The target was an HPt domain-containing protein from Brevundimonas.

Target sequence: MKPDPLAPLRTKFRERTIDDAQRLRDAAAAGDRGRPDAERIVHGLAGSAGMFGFEDLGDAAGALDRRFAERNPPSREEILALAARIERALGRHS

Starting nanobody, numbered sequentially along the chain: QVQLVESGGGLVQAGGSLRLSCGASGTISDIILEGWYRQASGKQRELVASIASDGATIYADSVKGRFTISRDNAKNTVYLQMNSLKPEDTAVYYCKALGLRDDYWDGYWGQGTQVTVSS

Modelled complex:
Amino acid sequence: MKPDPLAPLRTKFRERTIDDAQRLRDAAAAGDRGRPDAERIVHGLAGSAGMFGFEDLGDAAGALDRRFAERNPPSREEILALAARIERALGRHS
Amino acid sequence: QVQLVESGGGLVQAGGSLRLSCGASGTISDIILEGWYRQASGKQRELVASIASDGATIYADSVKGRFTISRDNAKNTVYLQMNSLKPEDTAVYYCKALGLRDDYWDGYWGQGTQVTVSS
């Protein structure tokens, strides 16, 4: 049986993106001080998730990324919703 | 900075072939995954194929067996060979490169090239 040829990159993506869910929650709790970190995370996810087969997640991040680009940043609730979507899409493995 | 430039798009009859090229105008030593997306009129942009720096590839189910992605490292160019084209392949095709820098994903997009497949 042949392994997934992108397995190392996909594993790195999953690990960093699960961590990003918590970082988004932390950024939302920090208010304005967390906005730059939230923006970088959202932008990175918008640019990466689709290349690893998570199109819906990438689209959700892309919508928020456009909000930052339009200088109309997402609300705290919208950032938390993205964090929850990450957790649902990638799931923690135990 | 890196600029991505697509070429090779055009009009072709169903069943035909096209080869898209994506060249980079700058240094992309931190790029680890490259690929092609497409966006048909009125639809969301979707991944078509990607290739990692070590040559590993993945394809969308809709193009498996018909499209082949490849990379010429000497020319710093990524290709998409599209065979057995269908009208539903009609879209603007975008080249994309993805790197990982300072613990953040960082992506670059091309401007797009139109592919039109007539029935």
């Amino acid at each position: 049986m042949k392994p997934d040829p992108l397995a190392p990159l996909r594993t790195k993506f999953r690990e960093r993106t699960i961590d990003d869910a918590q970082r988004l929650r932390d950024a939302a709790a920090a208010g304005d001080r967390g906005r730059p970190d939230a923006e970088r995370i959202v932008h990175g996810l918008a640019g990466s998730a689709g290349m690893f087969g998570f199109e819906d997640l990438g689209d959700a991040a892309g919508a928020l990324d456009r909000r930052f680009a339009e200088r109309n940043p997402p609300s705290r609730e919208e950032i938390l919703a993205l964090a929850a979507r990450i957790e649902r899409a990638l799931g923690r493995h135990s | 900075q890196v600029q991505l430039v697509e070429s090779g798009g055009g009009l072709v009859q169903a069943g035909g072939s096209l080869r898209l090229s994506c060249g980079a105008s700058g240094t992309i030593s931190d790029i680890i995954l490259e690929g092609w997306y497409r966006q048909a009129s009125g639809k969301q942009r979707e991944l078509v194929a990607s290739i990692a720096s070590d040559g590993a590839t993945i394809y969308a189910d809709s193009v498996k067996g018909r499209f082949t992605i490849s990379r010429d490292n000497a020319k710093n160019t990524v290709y998409l060979q599209m065979n057995s084209l269908k009208p539903e392949d009609t879209a603007v095709y975008y080249c994309k490169a993805l790197g990982l820098r300072d613990d953040y994903w960082d992506g670059y997009w091309g401007q797009g090239t139109q592919v039109t497949v007539s029935s």

All structures and binding outcomes here came from computational prediction, not measurement.

## Candidate 1: L33→E

The binder's L33, in CDR1, packed against the target's L9, M51 and F52. Under L33→E, predicted affinity fell sharply relative to the incumbent, the best design so far and here the starting one. No reliable pose emerged, probably because a carboxylate is costly to bury among hydrophobic side chains. Leucine was kept.

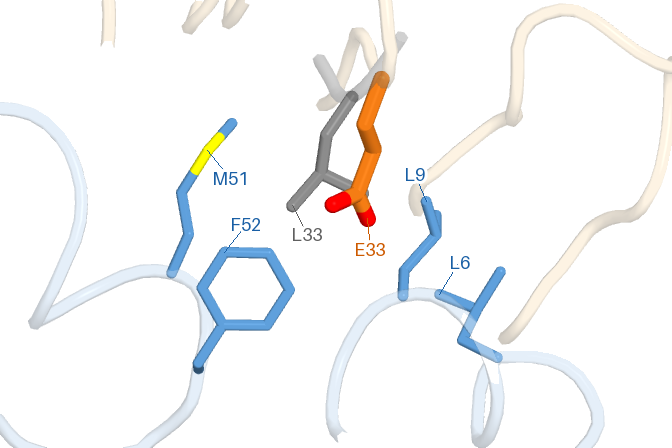
L33→E beside target L6, L9, M51 and F52, with the old side chain gray, the new one orange and target residues blue. Throughout, dashed lines are the polar contacts of just the one model drawn; the description keeps to bonds found in a majority of the models.

## Candidate 2: L100→P

In CDR3, L100 rested against the target's K12. Given L100→P, the model expected essentially unaltered binding, and the incumbent stayed. The proline's backbone formed a hydrogen bond with target R16, which may have offset the lost packing.

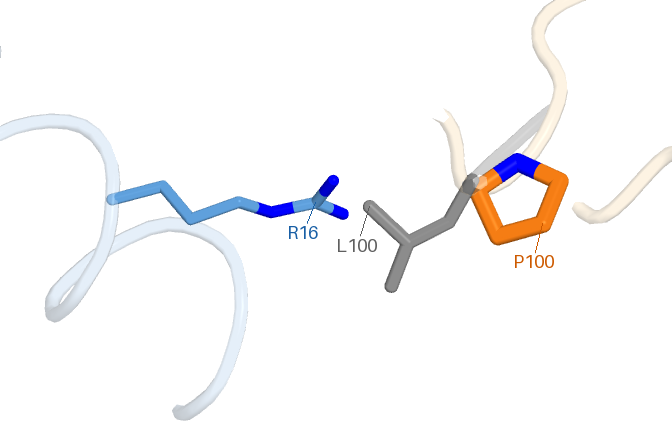
L100→P near target R16, with the old binder laid onto the new pose.

## Candidate 3: L33→Y/L100→Q

This candidate replaced both L33, on the target's hydrophobic patch, and L100, beside target K12. L33→Y/L100→Q likely made the nanobody a looser binder than the incumbent and was dropped. Its placement was uncertain. Tyrosine may have been too bulky for the patch, but the glutamine's effect could not be separated.

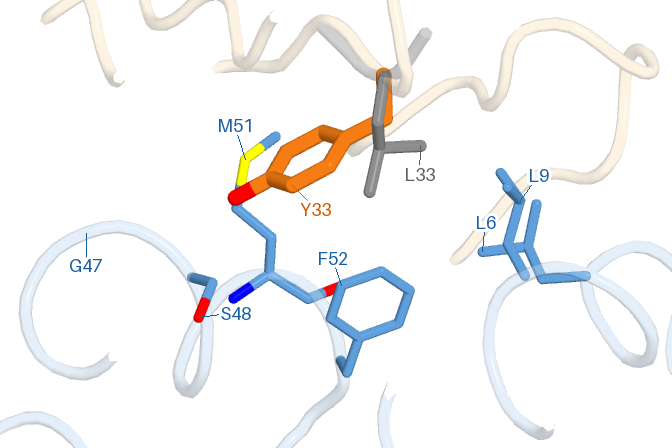
L33→Y overlaid on the earlier pose, near target L6, L9, M51 and F52.

## Candidate 4: A56→V/I58→M

In CDR2, A56 touched the target's P5 and L6, and I58 also touched L6. Under A56→V/I58→M, computed affinity dropped steeply, and the pair was discarded. No dependable pose was found. Both side chains remained nonpolar, which suggested a problem of shape at one position or both.

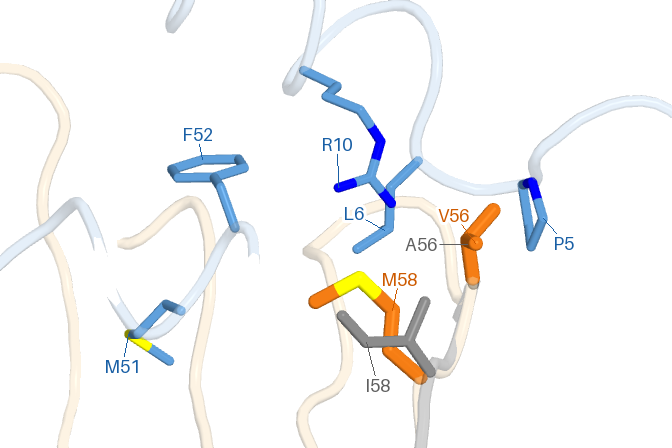
A56→V/I58→M overlaid on the earlier pose, near target P5, L6 and R10.

## Candidate 5: A56→S

Here only A56, whose methyl group met target P5 and L6, was changed. Given A56→S, the model expected diminished binding, so alanine stayed. The complex could not be modelled with confidence. Serine is scarcely larger, but its hydroxyl may have lacked a partner on this nonpolar surface.

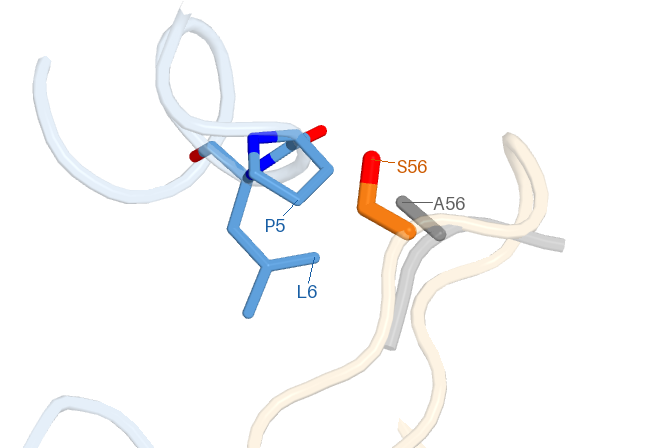
A56→S overlaid on the earlier pose, beside target P5 and L6.

## Candidate 6: A52→F

The binder's A52, in CDR2, only grazed the target's L6 and L9. A52→F was predicted to make a looser binder and was set aside. The model settled on no clear pose. Light contact need not mean spare room, and the ring may have crowded the target's leucines.

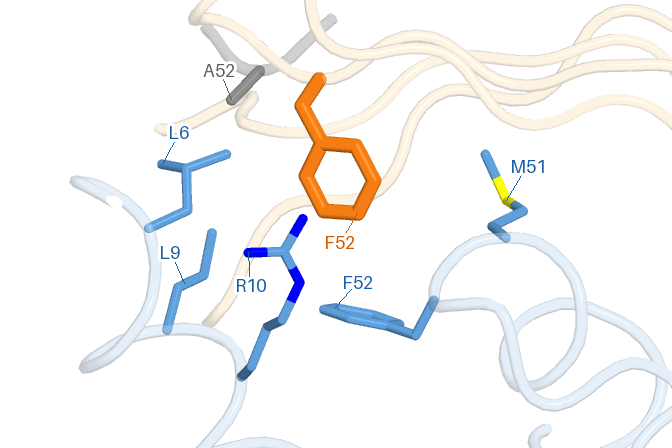
A52→F near target L6, L9, M51 and F52.

## Candidate 7: L33→T/Y104→H

L33 sat on the hydrophobic patch, while Y104, in CDR3, hydrogen-bonded to the target's D37 and packed against its R40 and I41. Under L33→T/Y104→H, predicted affinity went down, and the incumbent stood. There was no trustworthy pose to inspect. Both replacements were smaller and more polar, so either could have cost packing.

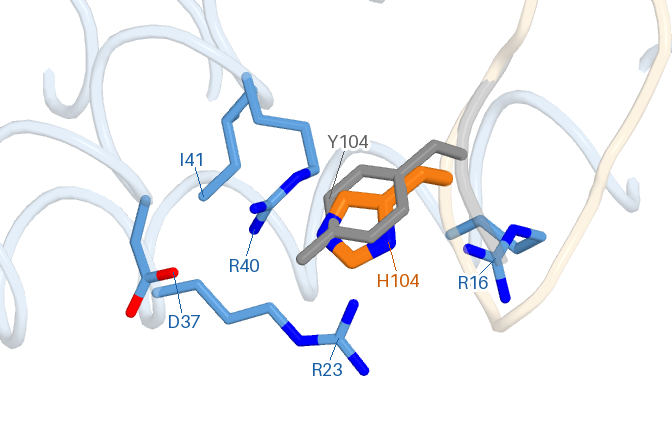
Y104→H near target R23, D37, R40 and I41.

## Candidate 8: A56→M/L100→W

Larger side chains replaced A56, next to target P5 and L6, and L100, next to target K12. Given A56→M/L100→W, the model expected weaker binding, and neither was kept. The pose was again unresolved. Crowding at position 56 would fit the earlier valine result, though the tryptophan could also have been responsible.

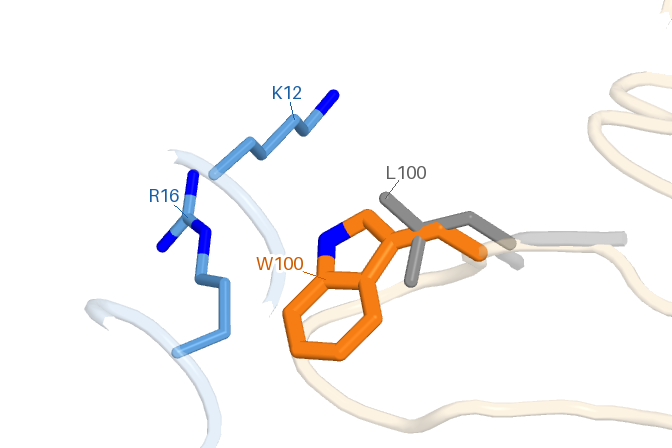
A56→M/L100→W, showing the position 100 substitution near target K12 and R16.

## Candidate 9: G107→S

G107, in CDR3, had no consistent contact with the target. G107→S likely made the nanobody a much tighter binder, and this candidate became the incumbent.

S107 packed against target G47, where the lack of a side chain lets a small residue approach the helix closely. Elsewhere, the binder's D103 gained a backbone hydrogen bond to target R23, its Y104 packed on target D37 and its I58 reached target P5. Packing was lost between binder I32 and target L9, binder L47 and target M51, and binder L100 and target K12. Such scattered changes suggested that serine, being less flexible than glycine, steadied CDR3 and reseated the binder.

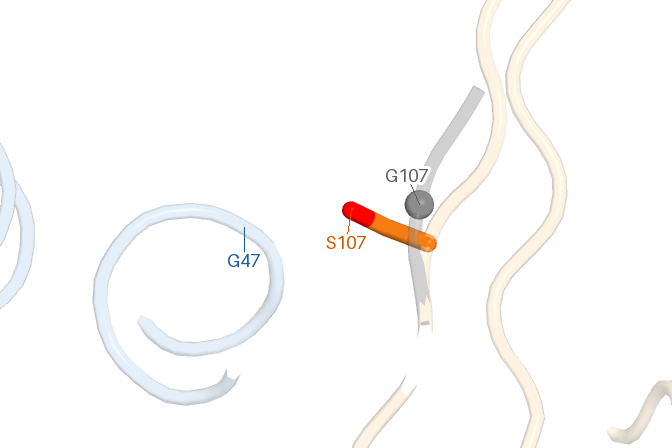
G107→S beside target G47.

## Candidate 10: Y104→R

In the new incumbent, Y104 hydrogen-bonded to target D37 and packed against D37, R40 and I41. Under Y104→R, modelled affinity declined, so tyrosine stayed. The arginine packed only on R40, bringing like charges together, and binder D103 lost its bond to target R23. Repulsion may have added to the cost of losing the tyrosine's contacts.

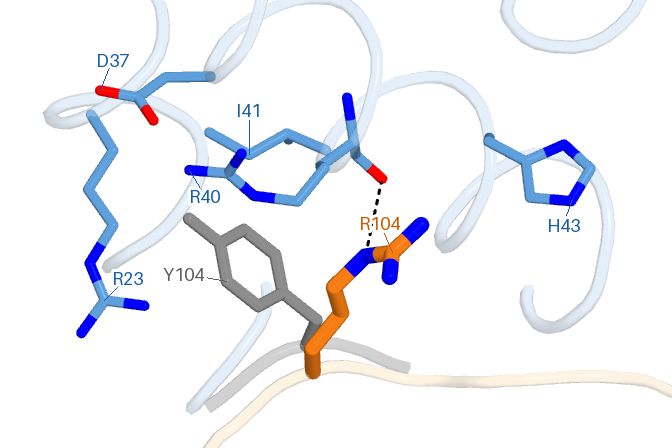
Y104→R among target R23, D37, R40 and I41.

## Candidate 11: Y104→S

Serine next replaced the same tyrosine, which bridged target D37, R40 and I41. Given Y104→S, the model expected diminished binding, and the incumbent remained. S104 merely brushed target R16 and R40, and the bond from binder D103 to target R23 again disappeared. A hydroxyl apparently needed the ring's reach to meet D37.

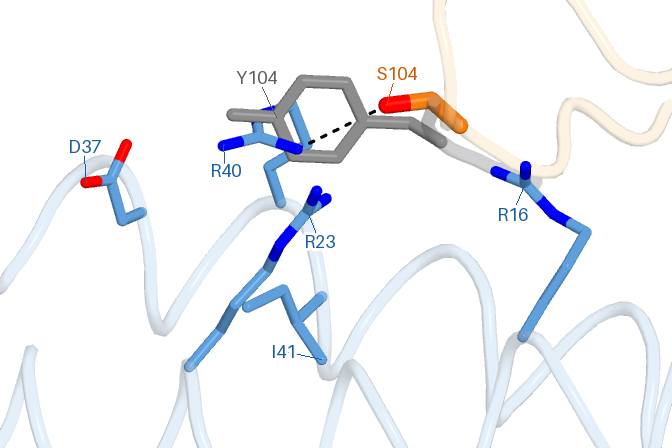
Y104→S among target R16, R23, D37, R40 and I41.

## Candidate 12: E34→V/I58→A

E34, in CDR1, lightly touched target M51, and I58 packed on target P5 and L6. E34→V/I58→A was predicted to make a tighter binder, and both substitutions were carried forward. V34 still only grazed M51, A58 kept the L6 contact, and the binder's framework L47 regained its packing on M51. Removing a charge near the methionine or trimming bulk beside L6 could have helped, but neither was tested alone.

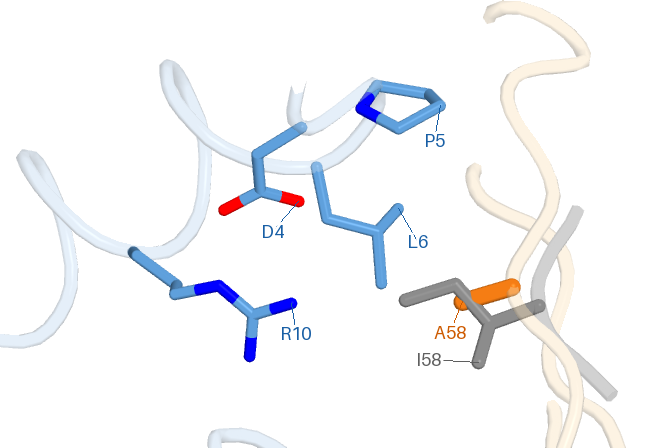
E34→V/I58→A, showing the position 58 substitution near target P5, L6 and R10.

## Candidate 13: A56→S/K96→N

A56 now touched target P5, while K96, in CDR3, hydrogen-bonded to the backbone of target G47 and packed on G47 and M51. Under A56→S/K96→N, predicted affinity fell sharply, and the pair was rejected.

S56 still met P5, but N96 kept only the M51 contact, and binder S107 left G47. New hydrogen bonds from the binder's framework Y37 to the backbone of target G47 and M51 evidently did not compensate. Asparagine was probably too short to stand in for lysine, although A56→S had already been unfavorable alone.

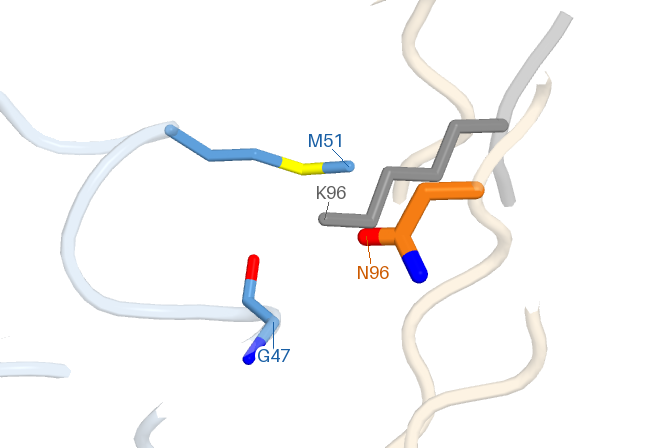
A56→S/K96→N, showing the position 96 substitution beside target G47 and M51.

## Candidate 14: I32→V/K96→Q

In the incumbent, I32 of CDR1 lay against target L9, and K96 engaged target G47 and M51. Given I32→V/K96→Q, the model expected weaker binding, and nothing was carried forward. V32 still touched L9. Q96 preserved the backbone hydrogen bond and the M51 contact but no longer packed on G47. Lysine's length or charge may therefore have mattered, though the smaller valine could have contributed.

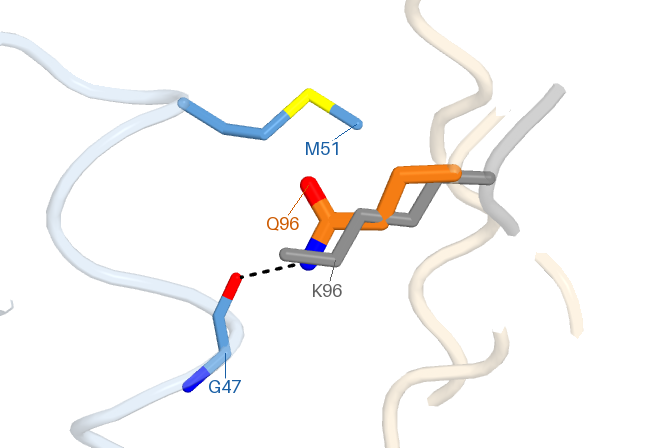
I32→V/K96→Q, showing the position 96 substitution beside target G47 and M51.

## Candidate 15: Y104→L

Leucine replaced Y104, the partner of target D37, R40 and I41. Y104→L likely made a looser binder than the incumbent and was not retained. L104 packed on R40 alone and could not hydrogen-bond to D37. Hydrophobic bulk by itself seemed insufficient at this partly charged site.

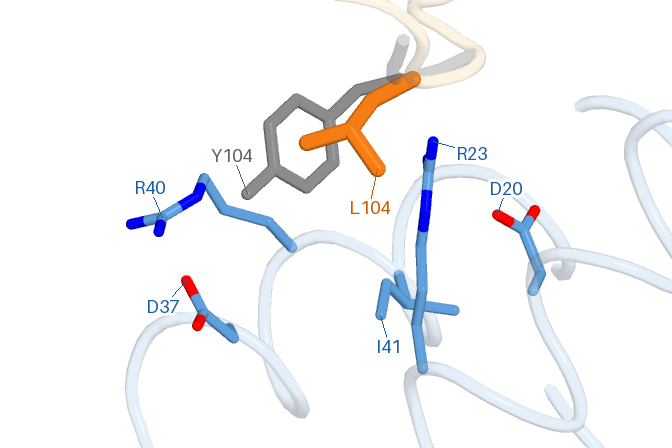
Y104→L among target R23, D37, R40 and I41.

## Candidate 16: L33→M/Y104→N

L33 packed on target L9, M51 and F52, and Y104 spanned target D37, R40 and I41. Under L33→M/Y104→N, computed affinity went down steeply, leaving the incumbent in place. M33 stayed on M51 and F52 but traded L9 for L6, while N104 only skimmed target R23 and R40. The tyrosine's lost contacts probably explained part of the fall, and the methionine's share was unknown.

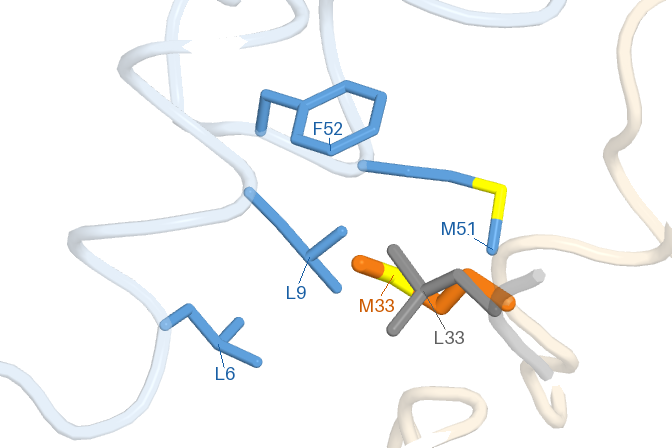
L33→M/Y104→N, showing the position 33 substitution among target L6, L9, M51 and F52.

## Candidate 17: L100→F/W105→Y

In the incumbent's CDR3, L100 packed on target R16, and W105 on target F13, R16, G44 and S48. Given L100→F/W105→Y, the model expected improved binding, and both substitutions were kept. F100 reached both K12 and R16, Y105 retained the tryptophan's partners, and binder D103 gained packing on R16. An aromatic face suits long, positively charged side chains, and the smaller ring at 105 may have let the loop settle closer. The credit could not be divided.

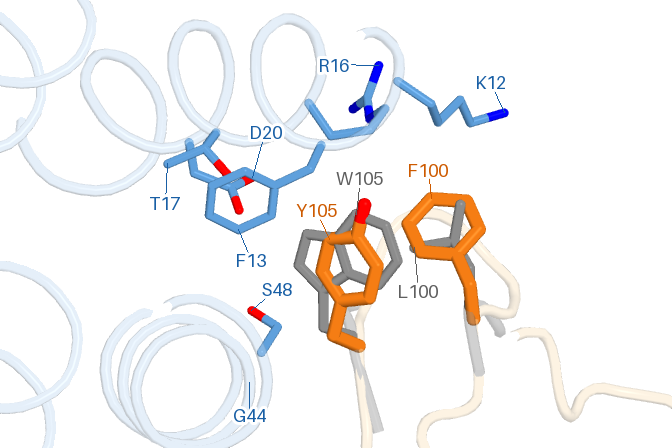
L100→F/W105→Y near target K12, F13, R16, G44 and S48.

## What the target favored

The best design overall was candidate 17, which carried E34→V/I58→A/L100→F/W105→Y/G107→S. It had a confidently modelled interface and was predicted to bind far better than the starting nanobody.

Final sequence: QVQLVESGGGLVQAGGSLRLSCGASGTISDIILVGWYRQASGKQRELVASIASDGATAYADSVKGRFTISRDNAKNTVYLQMNSLKPEDTAVYYCKALGFRDDYYDSYWGQGTQVTVSS

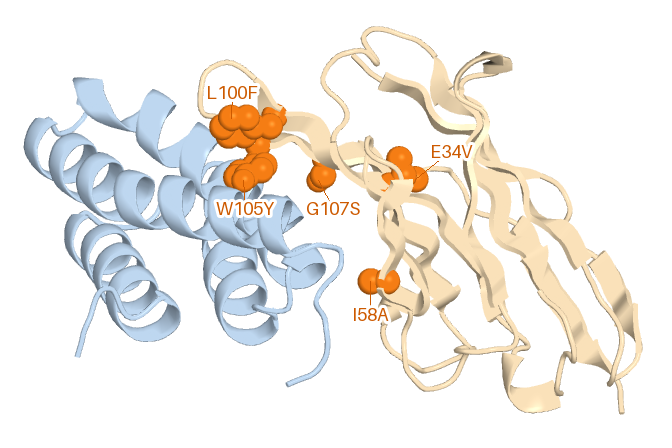
The final complex, with the target pale blue, the binder pale orange and side chains that differ from the start as orange spheres.

Against the target's hydrophobic L6, L9, M51 and F52, the predictions favored leucine at binder position 33, supported by L47 and L98 on M51. Near target P5 and L6 they favored small nonpolar residues, with alanine at binder positions 52, 56 and 58, although A58 arrived only together with V34. Target G47 was best served by the binder's long K96, bonding to its backbone, and by S107, the substitution behind the largest predicted gain.

On the target's charged surface, the predictions favored aromatic residues in CDR3. Binder Y104 supplied a ring for packing on R23, R40 and I41 and hydrogen-bonded to R23 and D37, and no replacement matched it. Binder F100 and Y105, favored as a pair, covered K12, F13, R16, G44 and S48, while binder D103 formed a salt bridge with R16.

The predictions argued against burying a charge at binder position 33, adding bulk at 52 or a hydroxyl at 56, and giving up the tyrosine at 104. Less firmly, because those substitutions came in pairs, they also argued against enlarging position 56 or shortening the lysine at 96.